The target is the sporulation protein YqfC from Clostridium.

Target sequence: MSRLERNKESKLEKLDIPKDIVLSFPKIEIIGRNEIRIENHKGIIIFDKQEIKLKTKVGVLKILGDNFNLLFMGGETLIIEGDLKSLEYEGGK

Starting binder sequence: DIEEIIEKLEKLLRILKKLLKEAEESEDDGPISPSDVDDLIEAVNRILKEAFEIIHKNIKDANEDEKKILKSFKDEFLDLFRKILKILKKLQ

Folding the sequences together gives this model.
Amino acid sequence: MSRLERNKESKLEKLDIPKDIVLSFPKIEIIGRNEIRIENHKGIIIFDKQEIKLKTKVGVLKILGDNFNLLFMGGETLIIEGDLKSLEYEGGK
Amino acid sequence: DIEEIIEKLEKLLRILKKLLKEAEESEDDGPISPSDVDDLIEAVNRILKEAFEIIHKNIKDANEDEKKILKSFKDEFLDLFRKILKILKKLQ
């Protein structure tokens, strides 16, 4: 009984979850001050030692710091290494 | 095995070098449309992504000499990528 209900609930969650929204929104993970992982980006428009700009569905993400290097790029995932100072969305005003 | 991977990476590198020349010509020859700059940015991103995917797929099982070669390609791709984007930023 509880196993069947769990199975039905799991299938409904699979069908009812708005995966389009989750997959399109950028996800940003910061580990310490030295590693930044970004999921669901829409491309790199600036990649300098002190500045990175990324297109996303919700705007241009501006990342400032020092010694930026690209550790990984694949799918819609970026892993950036460097000394993070700030992270903000451009174009709010 | 590694020779085939190097051949694929060198092909991508040649394409990226052509895109660098295209960006440099656009800088010298005057204004280009914003959509052409966007197309170049997109193309450069696709090439970098493909190169990094090939490198990361093959570096796991690579020996130390092969890892050196793959890391050297990674550095060269990133250097060209930075140069191209710097030019394209000026054109926007």
């Amino acid at each position: 009984m509880s196993r069947l209900e769990r199975n039905k609930e799991s299938k409904l969650e699979k069908l009812d979850i708005p995966k389009d929204i989750v997959l399109s929104f950028p996800k940003i993970e910061i580990i310490g001050r030295n590693e930044i992982r970004i999921e669901n980006h829409k491309g790199i428009i600036i990649f300098d030692k002190q500045e990175i700009k990324l297109k996303t569905k919700v705007g241009v993400l501006k990342i400032l710091g020092d010694n930026f290097n690209l550790l990984f790029m694949g799918g819609e995932t970026l892993i950036i290494e460097g000394d993070l100072k700030s992270l903000e969305y451009e174009g709010g005003k | 095995d590694i020779e085939e991977i190097i051949e694929k990476l060198e092909k991508l590198l040649r394409i990226l070098k052509k895109l660098l020349k295209e960006a440099e010509e656009s800088e010298d020859d005057g204004p280009i449309s914003p959509s052409d700059v966007d197309d170049l940015i997109e193309a450069v991103n696709r090439i970098l992504k493909e190169a990094f995917e090939i490198i990361h797929k093959n570096i796991k099982d690579a020996n130390e000499d092969e890892k050196k070669i793959l890391k050297s390609f990674k550095d060269e791709f990133l250097d060209l990528f930075r140069k191209i984007l710097k030019i394209l930023k000026k054109l926007q």

All structures and binding outcomes here are computed predictions, not measurements.

## Trial 1: Lys74 and Leu78

Is a binder with p.Lys74Arg and p.Leu78Lys predicted to improve on the starting design?

Prediction: No, it is a step backward, so the starting design remains the running best.

The binder's Lys74 rests against target Leu71 and hydrogen-bonds to its backbone, whereas Arg74 finds no lasting partner. Lys78 trades leucine's packing against target Phe47 and Leu70 for a hydrogen bond to Asn69, probably a poor exchange on this greasy patch.

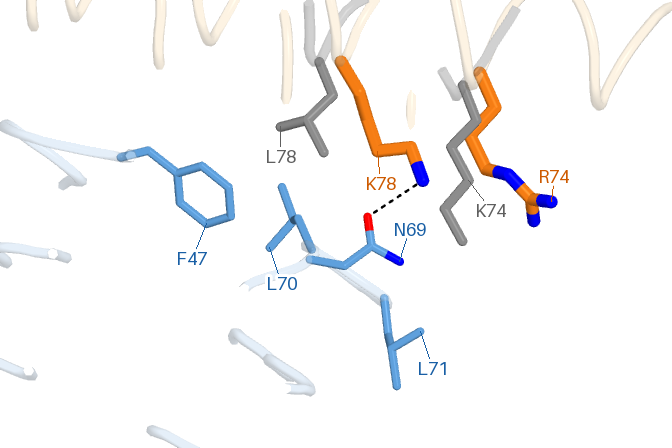
Binder replacements p.Leu78Lys and p.Lys74Arg, with old side chains in gray, new ones in orange, and target Phe47, Asn69, Leu70 and Leu71 in blue. Each close-up shows one of several predicted models, with close polar atoms joined by dashes; the discussion ignores those that don't recur across predictions.

## Trial 2: Leu48, Leu78 and Phe81

If we make p.Leu48Phe, p.Leu78Ala and p.Phe81Pro, do we expect to lose affinity?

Prediction: Yes, affinity falls steeply.

In the running best, Leu48 meets target Met73, Leu78 meets Phe47 and Leu70, and Phe81 meets Ile44 and Phe47. The variant cannot be placed reliably on the target. Alanine removes hydrophobic bulk and proline tends to disrupt helices, so both are plausible culprits.

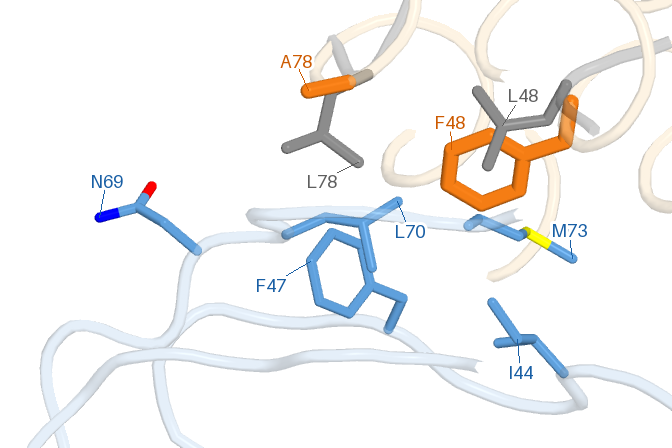
Replacements p.Leu48Phe and p.Leu78Ala, with target Ile44, Phe47, Leu70 and Met73.

## Trial 3: Lys49, Phe52 and Lys89

What is the predicted binding consequence of p.Lys49Asp, p.Phe52Leu and p.Lys89Met in the binder?

Prediction: Decline, and a large one.

Originally, binder Lys49 touches target Met73, Phe52 lies across Leu70, Phe72 and Met73, and Lys89 touches Ile46. No trustworthy arrangement emerges for the variant, so blaming the missing aromatic ring is only a guess.

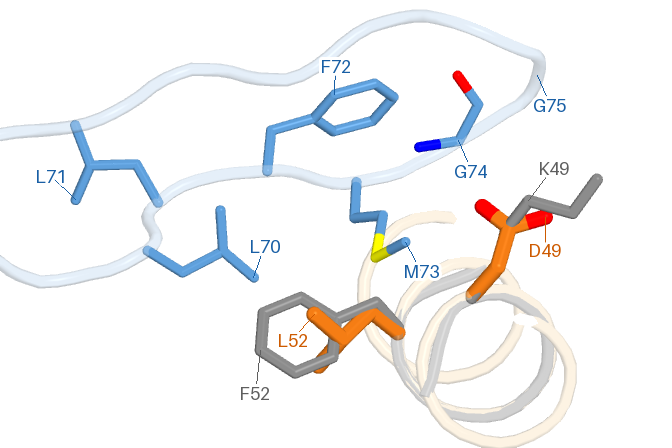
Replacements p.Lys49Asp and p.Phe52Leu, overlaid on the earlier design's pose beside target Leu70 through Gly75.

## Trial 4: Phe52 and Leu85

How do p.Phe52Tyr and p.Leu85Glu look for predicted binding?

Prediction: Poor; binding deteriorates sharply.

Tyr52 keeps target Leu70 and Met73 but loses Phe72. Leu85 spans target Ile44, Ile45 and Ile46, of which Glu85 keeps only Ile46, adding a hydrogen bond to the Phe47 backbone. Stripping water from a carboxylate beside these isoleucines is probably costly, though the replacements are not separated here.

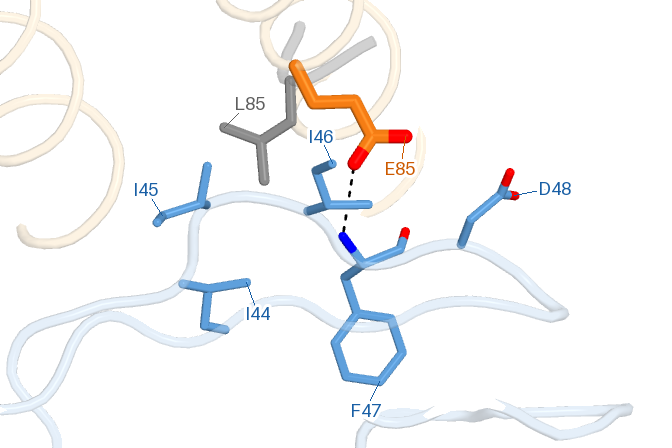
Replacement p.Leu85Glu, with target Ile44 through Asp48.

## Trial 5: Leu48 and Leu78

How are p.Leu48Phe and p.Leu78Ile expected to alter recognition of the target?

Prediction: Recognition worsens.

Phe48 keeps target Met73 and also reaches Leu70. Ile78, however, only grazes target Phe47 and Leu70, where leucine sits snugly, and binder Lys74 loses its hydrogen bond. Isoleucine is as greasy as leucine but branches nearer the backbone, which suggests that shape matters here.

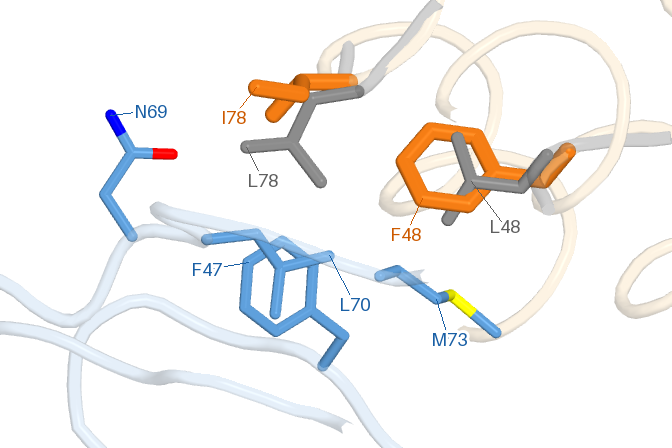
Replacements p.Leu78Ile and p.Leu48Phe, with target Phe47, Asn69, Leu70 and Met73.

## Trial 6: Phe52, Phe81 and Leu85

Is the variant with p.Phe52Trp, p.Phe81Tyr and p.Leu85Lys predicted to be a stronger binder?

Prediction: No, it is far weaker.

The original side chains cover hydrophobic target residues, including Ile44, Phe47 and Leu70. A bulkier ring, an added hydroxyl and a positive charge could each upset that fit, but the modelled complex is too uncertain to say which does.

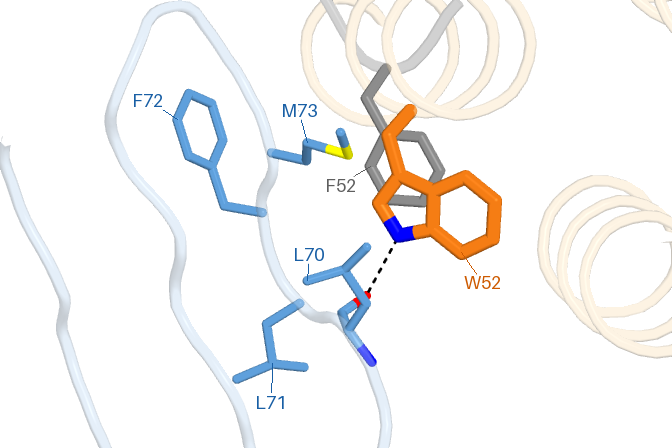
Replacement p.Phe52Trp, with target Leu70 through Met73.

## Trial 7: Phe52 and Leu85

Are p.Phe52Thr and p.Leu85Phe predicted to improve on the running best?

Prediction: No, they are a long step backward.

Thr52 hydrogen-bonds to the backbone of target Met73 but gives up the ring's packing against Leu70, Phe72 and Met73. Phe85 holds target Ile44 and Ile45 while losing Ile46. New hydrogen bonds, including one from binder Arg82 to target Asn69, apparently cannot repay the lost hydrophobic contact.

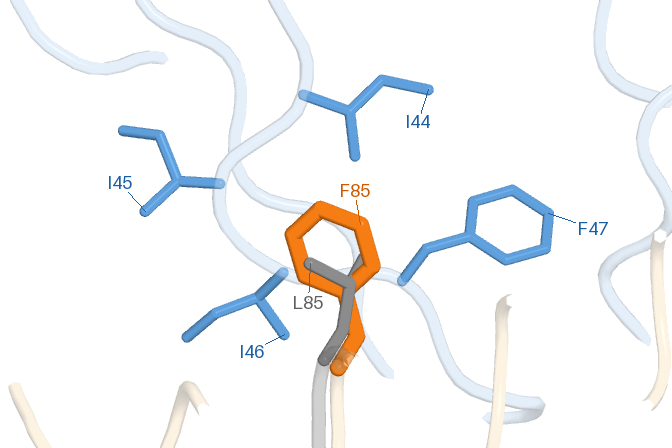
Replacement p.Leu85Phe beside target Ile44 through Phe47, with the old binder overlaid on the new pose.

## Trial 8: Lys49, Lys74 and Lys86

If we make p.Lys49Pro, p.Lys74Met and p.Lys86Arg, do we expect to lose affinity?

Prediction: Yes, a great deal.

Arg86 forms a salt bridge with target Asp48, which lysine hardly reaches, and Pro49 touches Gly74 as well as Met73. But Met74 lets go of target Leu71, and binder Glu53 loses its hold on Gly74 and Gly75. Proline may distort the second helix, where Glu53 sits one turn away.

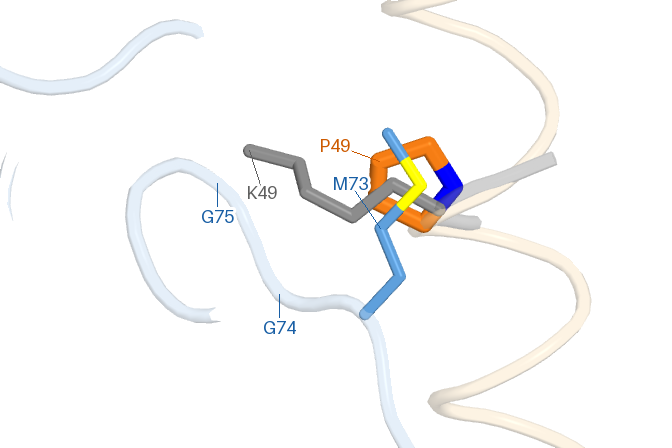
Replacement p.Lys49Pro beside target Met73, Gly74 and Gly75, with the old binder overlaid on the new pose.

## Trial 9: Glu53 and Leu78

What is the predicted binding consequence of p.Glu53Lys and p.Leu78Phe?

Prediction: Decline, and a steep one.

Glu53 rests on target Gly74 and hydrogen-bonds to the Gly75 backbone, while Lys53 merely brushes Met73. Phe78 retains leucine's partners, target Phe47 and Leu70, but binder Phe81 loses Phe47, perhaps crowded out by the new ring.

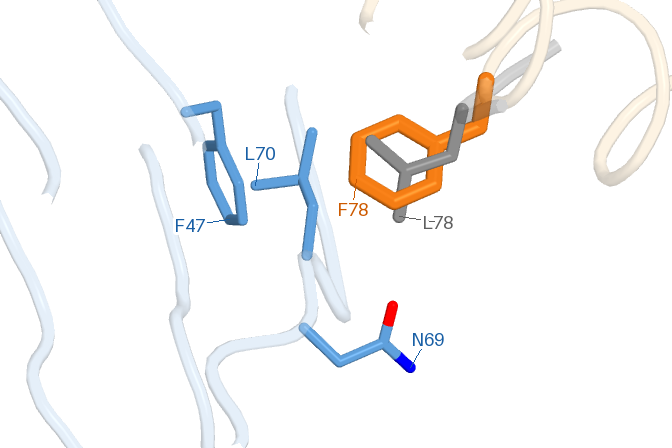
Replacement p.Leu78Phe, with target Phe47, Asn69 and Leu70.

## Trial 10: Arg82 and Leu85

How do p.Arg82Gln and p.Leu85Met look for predicted binding?

Prediction: Poor; binding deteriorates.

Gln82 removes a positive charge near the target's Lys49, but also most of arginine's contact with Phe47. Met85 keeps target Ile45 and loses Ile44 and Ile46. The lost packing seems to outweigh any relief from charge repulsion.

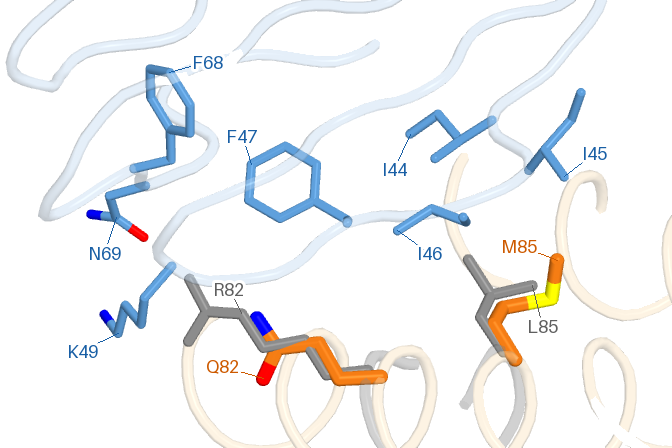
Replacements p.Leu85Met and p.Arg82Gln, with target Ile44 through Phe47 and Lys49.

## Trial 11: Asp38, His56 and Leu78

How are p.Asp38Arg, p.His56Val and p.Leu78Val expected to alter recognition?

Prediction: Recognition worsens greatly.

Arg38 loses only a glancing contact with target Lys55. Val56 stays against target Phe72 but cannot make histidine's hydrogen bond to the Leu71 backbone, and binder Lys74 loses its bond there too. Val78 scarcely reaches target Phe47 and Leu70, and is probably too short to stand in for leucine.

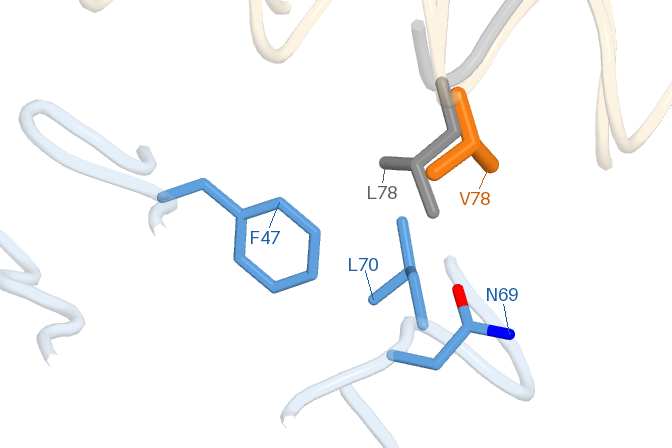
Replacement p.Leu78Val, with target Phe47, Asn69 and Leu70.

## Trial 12: Phe52, Lys86 and Lys89

Is the variant with p.Phe52Tyr, p.Lys86Arg and p.Lys89Ala predicted to be a stronger binder?

Prediction: Yes, stronger. All three replacements enter the new running best.

Tyr52 preserves the aromatic contact with target Leu70, Phe72 and Met73, while Ala89 largely gives up Ile46. Arg86 turns a faint touch on target Asp48 into packing and a salt bridge, and binder Arg82 gains a hydrogen bond to the Phe47 backbone.

The salt bridge is an appealing explanation, but it is not isolated. Tyr52 and Arg86 also appear in trials 4 and 8, whose losses now look more likely to stem from the accompanying replacements.

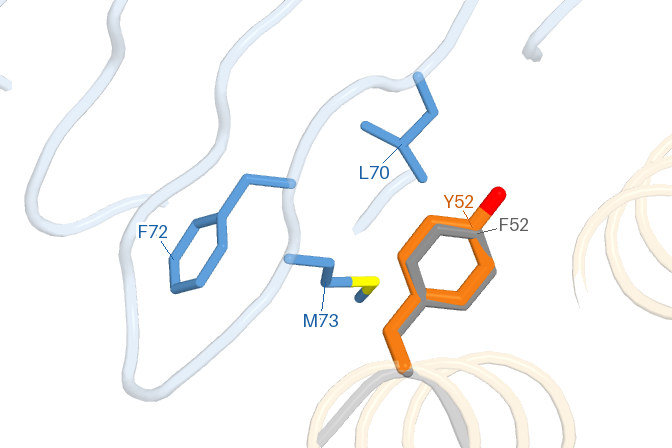
Replacement p.Phe52Tyr beside target Leu70, Phe72 and Met73, with the old binder overlaid on the new pose.

## Trial 13: Glu22, Glu42 and Phe81

Are p.Glu22Arg, p.Glu42Asn and p.Phe81Lys predicted to improve on the new running best?

Prediction: No, they are a major step backward.

Neither glutamate has a stable target partner, whereas Phe81 nestles against target Ile44 and Phe47. A charge on that hydrophobic patch is the likeliest problem, although the variant has no dependable pose to inspect.

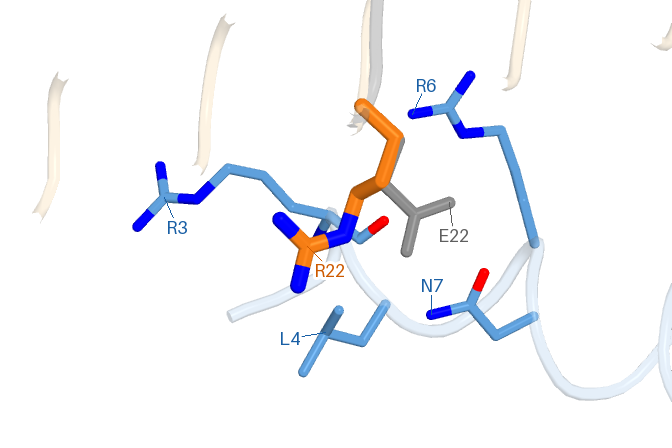
Replacement p.Glu22Arg, overlaid on the earlier design's pose, with target Arg3, Leu4, Arg6 and Asn7.

## Trial 14: Asp29, Leu85 and Gln92

If we make p.Asp29Phe, p.Leu85Glu and p.Gln92Arg, do we expect to lose affinity?

Prediction: Yes, affinity falls sharply.

Before and after, binder position 29 has no lasting contact and position 92 only skims target Ile45. Glu85 keeps Ile45 but loses Ile44 and Ile46. As in trial 4, a carboxylate appears ill suited to this hydrophobic stretch.

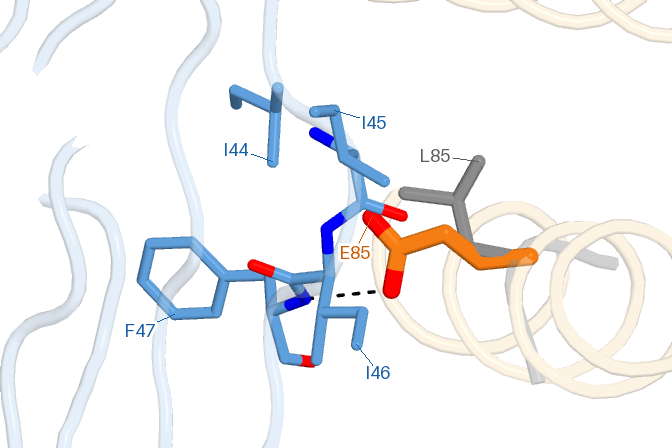
Replacement p.Leu85Glu, with target Ile44 through Phe47.

## Trial 15: Lys49 and Lys74

What is the predicted binding consequence of p.Lys49Glu and p.Lys74Arg in the binder?

Prediction: None, or nearly so. Neither replacement is kept.

Like lysine in the running best, Glu49 lies against target Met73 and Gly74 and hydrogen-bonds to the Gly75 backbone. Arg74 loses the bond to the backbone of target Leu71, while binder Tyr52 gains one to that of Leu70. These changes may cancel.

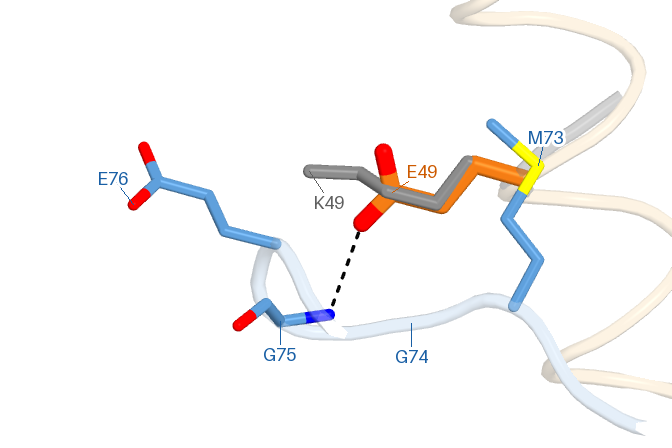
Replacement p.Lys49Glu, with target Met73 through Glu76.

## Trial 16: Glu22, Glu42 and Leu85

How do p.Glu22Ile, p.Glu42Phe and p.Leu85Met look for predicted binding?

Prediction: Poor; binding weakens.

Binder positions 22 and 42 still have no regular partner. Met85 again holds target Ile45 without Ile44 or Ile46, as in trial 10. The repetition suggests that branched leucine fits this surface better than linear, flexible methionine.

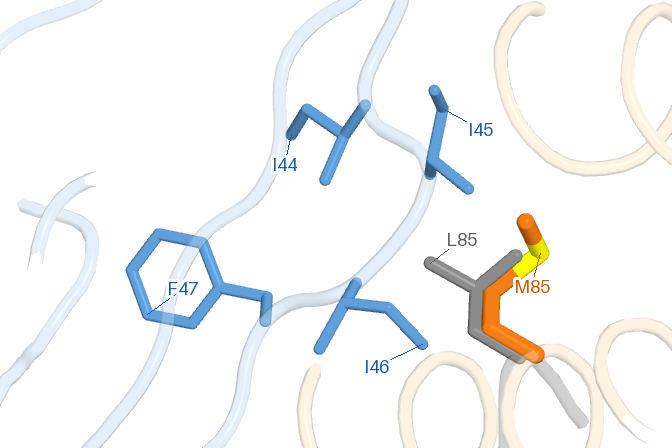
Replacement p.Leu85Met, with target Ile44 through Phe47.

## Trial 17: Asp38, Asn63 and Lys71

How are p.Asp38Glu, p.Asn63Thr and p.Lys71Leu expected to alter recognition?

Prediction: Recognition is about the same, and the running best stands.

None of these binder positions consistently touches the target, before or after. Binder Tyr52 and His56 gain hydrogen bonds to the target backbone at Leu70 and Leu71, with no evident benefit.

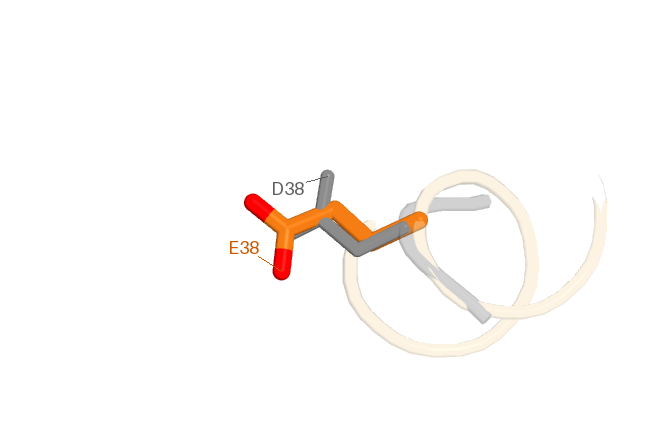
Replacement p.Asp38Glu, with no target residue near enough to draw.

## Trial 18: Asn45 and Arg86

Is the variant with p.Asn45Gln and p.Arg86Ala predicted to be a stronger binder?

Prediction: No, it is much weaker.

Gln45 reproduces asparagine's contacts with target Gly43 and Ile44, including the backbone hydrogen bond. Ala86 loses the salt bridge to target Asp48, and binder Arg82 loses its bond to the Phe47 backbone. This points toward Arg86 being important, though the longer Gln45 could carry its own cost.

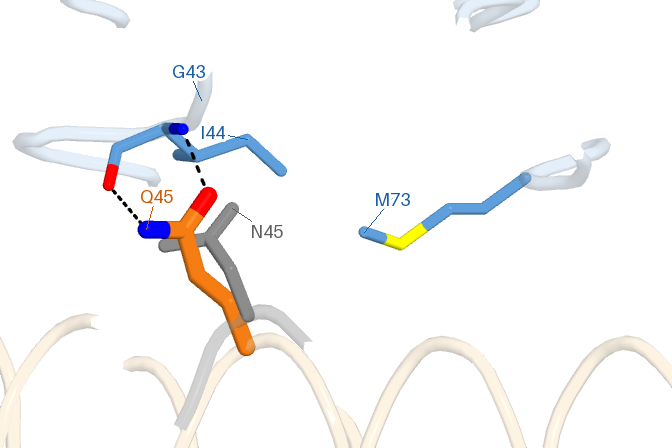
Replacement p.Asn45Gln, with target Gly43, Ile44 and Met73.

## Trial 19: Ile15 and Lys49

Are p.Ile15Gln and p.Lys49Glu predicted to improve on the running best?

Prediction: Yes, they are an improvement, and both are kept.

Binder position 15, in the first helix, has no stable target contact either way, and Glu49 keeps lysine's contacts with target Met73, Gly74 and Gly75. Binder Tyr52 gains a hydrogen bond to the Leu70 backbone, but it also does so in trials 15, 17 and 18 without improvement. The contacts therefore leave this gain unexplained.

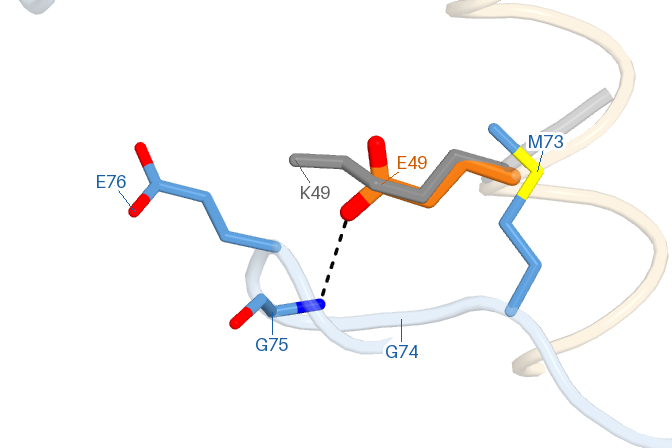
Replacement p.Lys49Glu, with target Met73, Gly74, Gly75 and Glu76.

## What the predictions favor

The best design overall carries p.Ile15Gln, p.Lys49Glu, p.Phe52Tyr, p.Lys86Arg and p.Lys89Ala. It is predicted to bind better than the starting design, with a confidently modelled interface.

Final binder sequence: DIEEIIEKLEKLLRQLKKLLKEAEESEDDGPISPSDVDDLIEAVNRILEEAYEIIHKNIKDANEDEKKILKSFKDEFLDLFRKILRILAKLQ

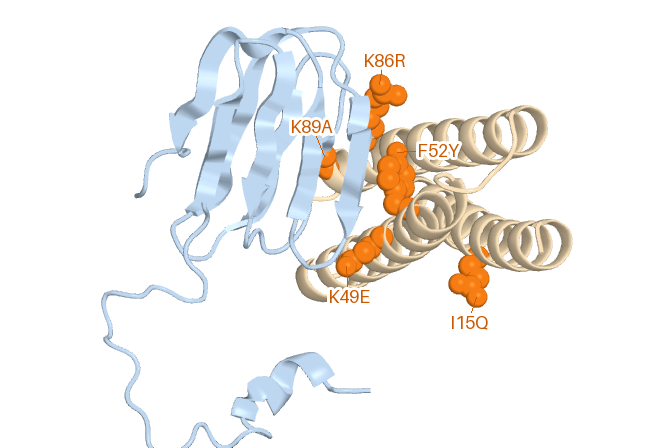
The final complex, with the target in pale blue, the binder in pale orange and side chains that differ from the start as orange spheres.

The predictions favor two helices covering the target's hydrophobic strands at Ile45 to Phe47 and Leu70 to Met73. The binder's third helix supplies Leu78, Phe81 and Leu85. Every variant altering one of these fares worse, even with another hydrophobic residue, so shape seems to count, although none is changed alone. The second helix supplies Leu48 and an aromatic ring at position 52, either phenylalanine or tyrosine.

Around that core, the favored design pairs Arg86 with target Asp48 and rests Arg82 on Phe47 and His56 on Phe72. The binder's polar Asn45, Glu53 and Lys74 hydrogen-bond to the target backbone, and its position 49 accommodates glutamate or lysine.

The predictions argue against charges at binder positions 78, 81 and 85, proline in the contacting helices, and small side chains at 52 or 86. They also disfavor giving up hydrophobic packing for an extra hydrogen bond.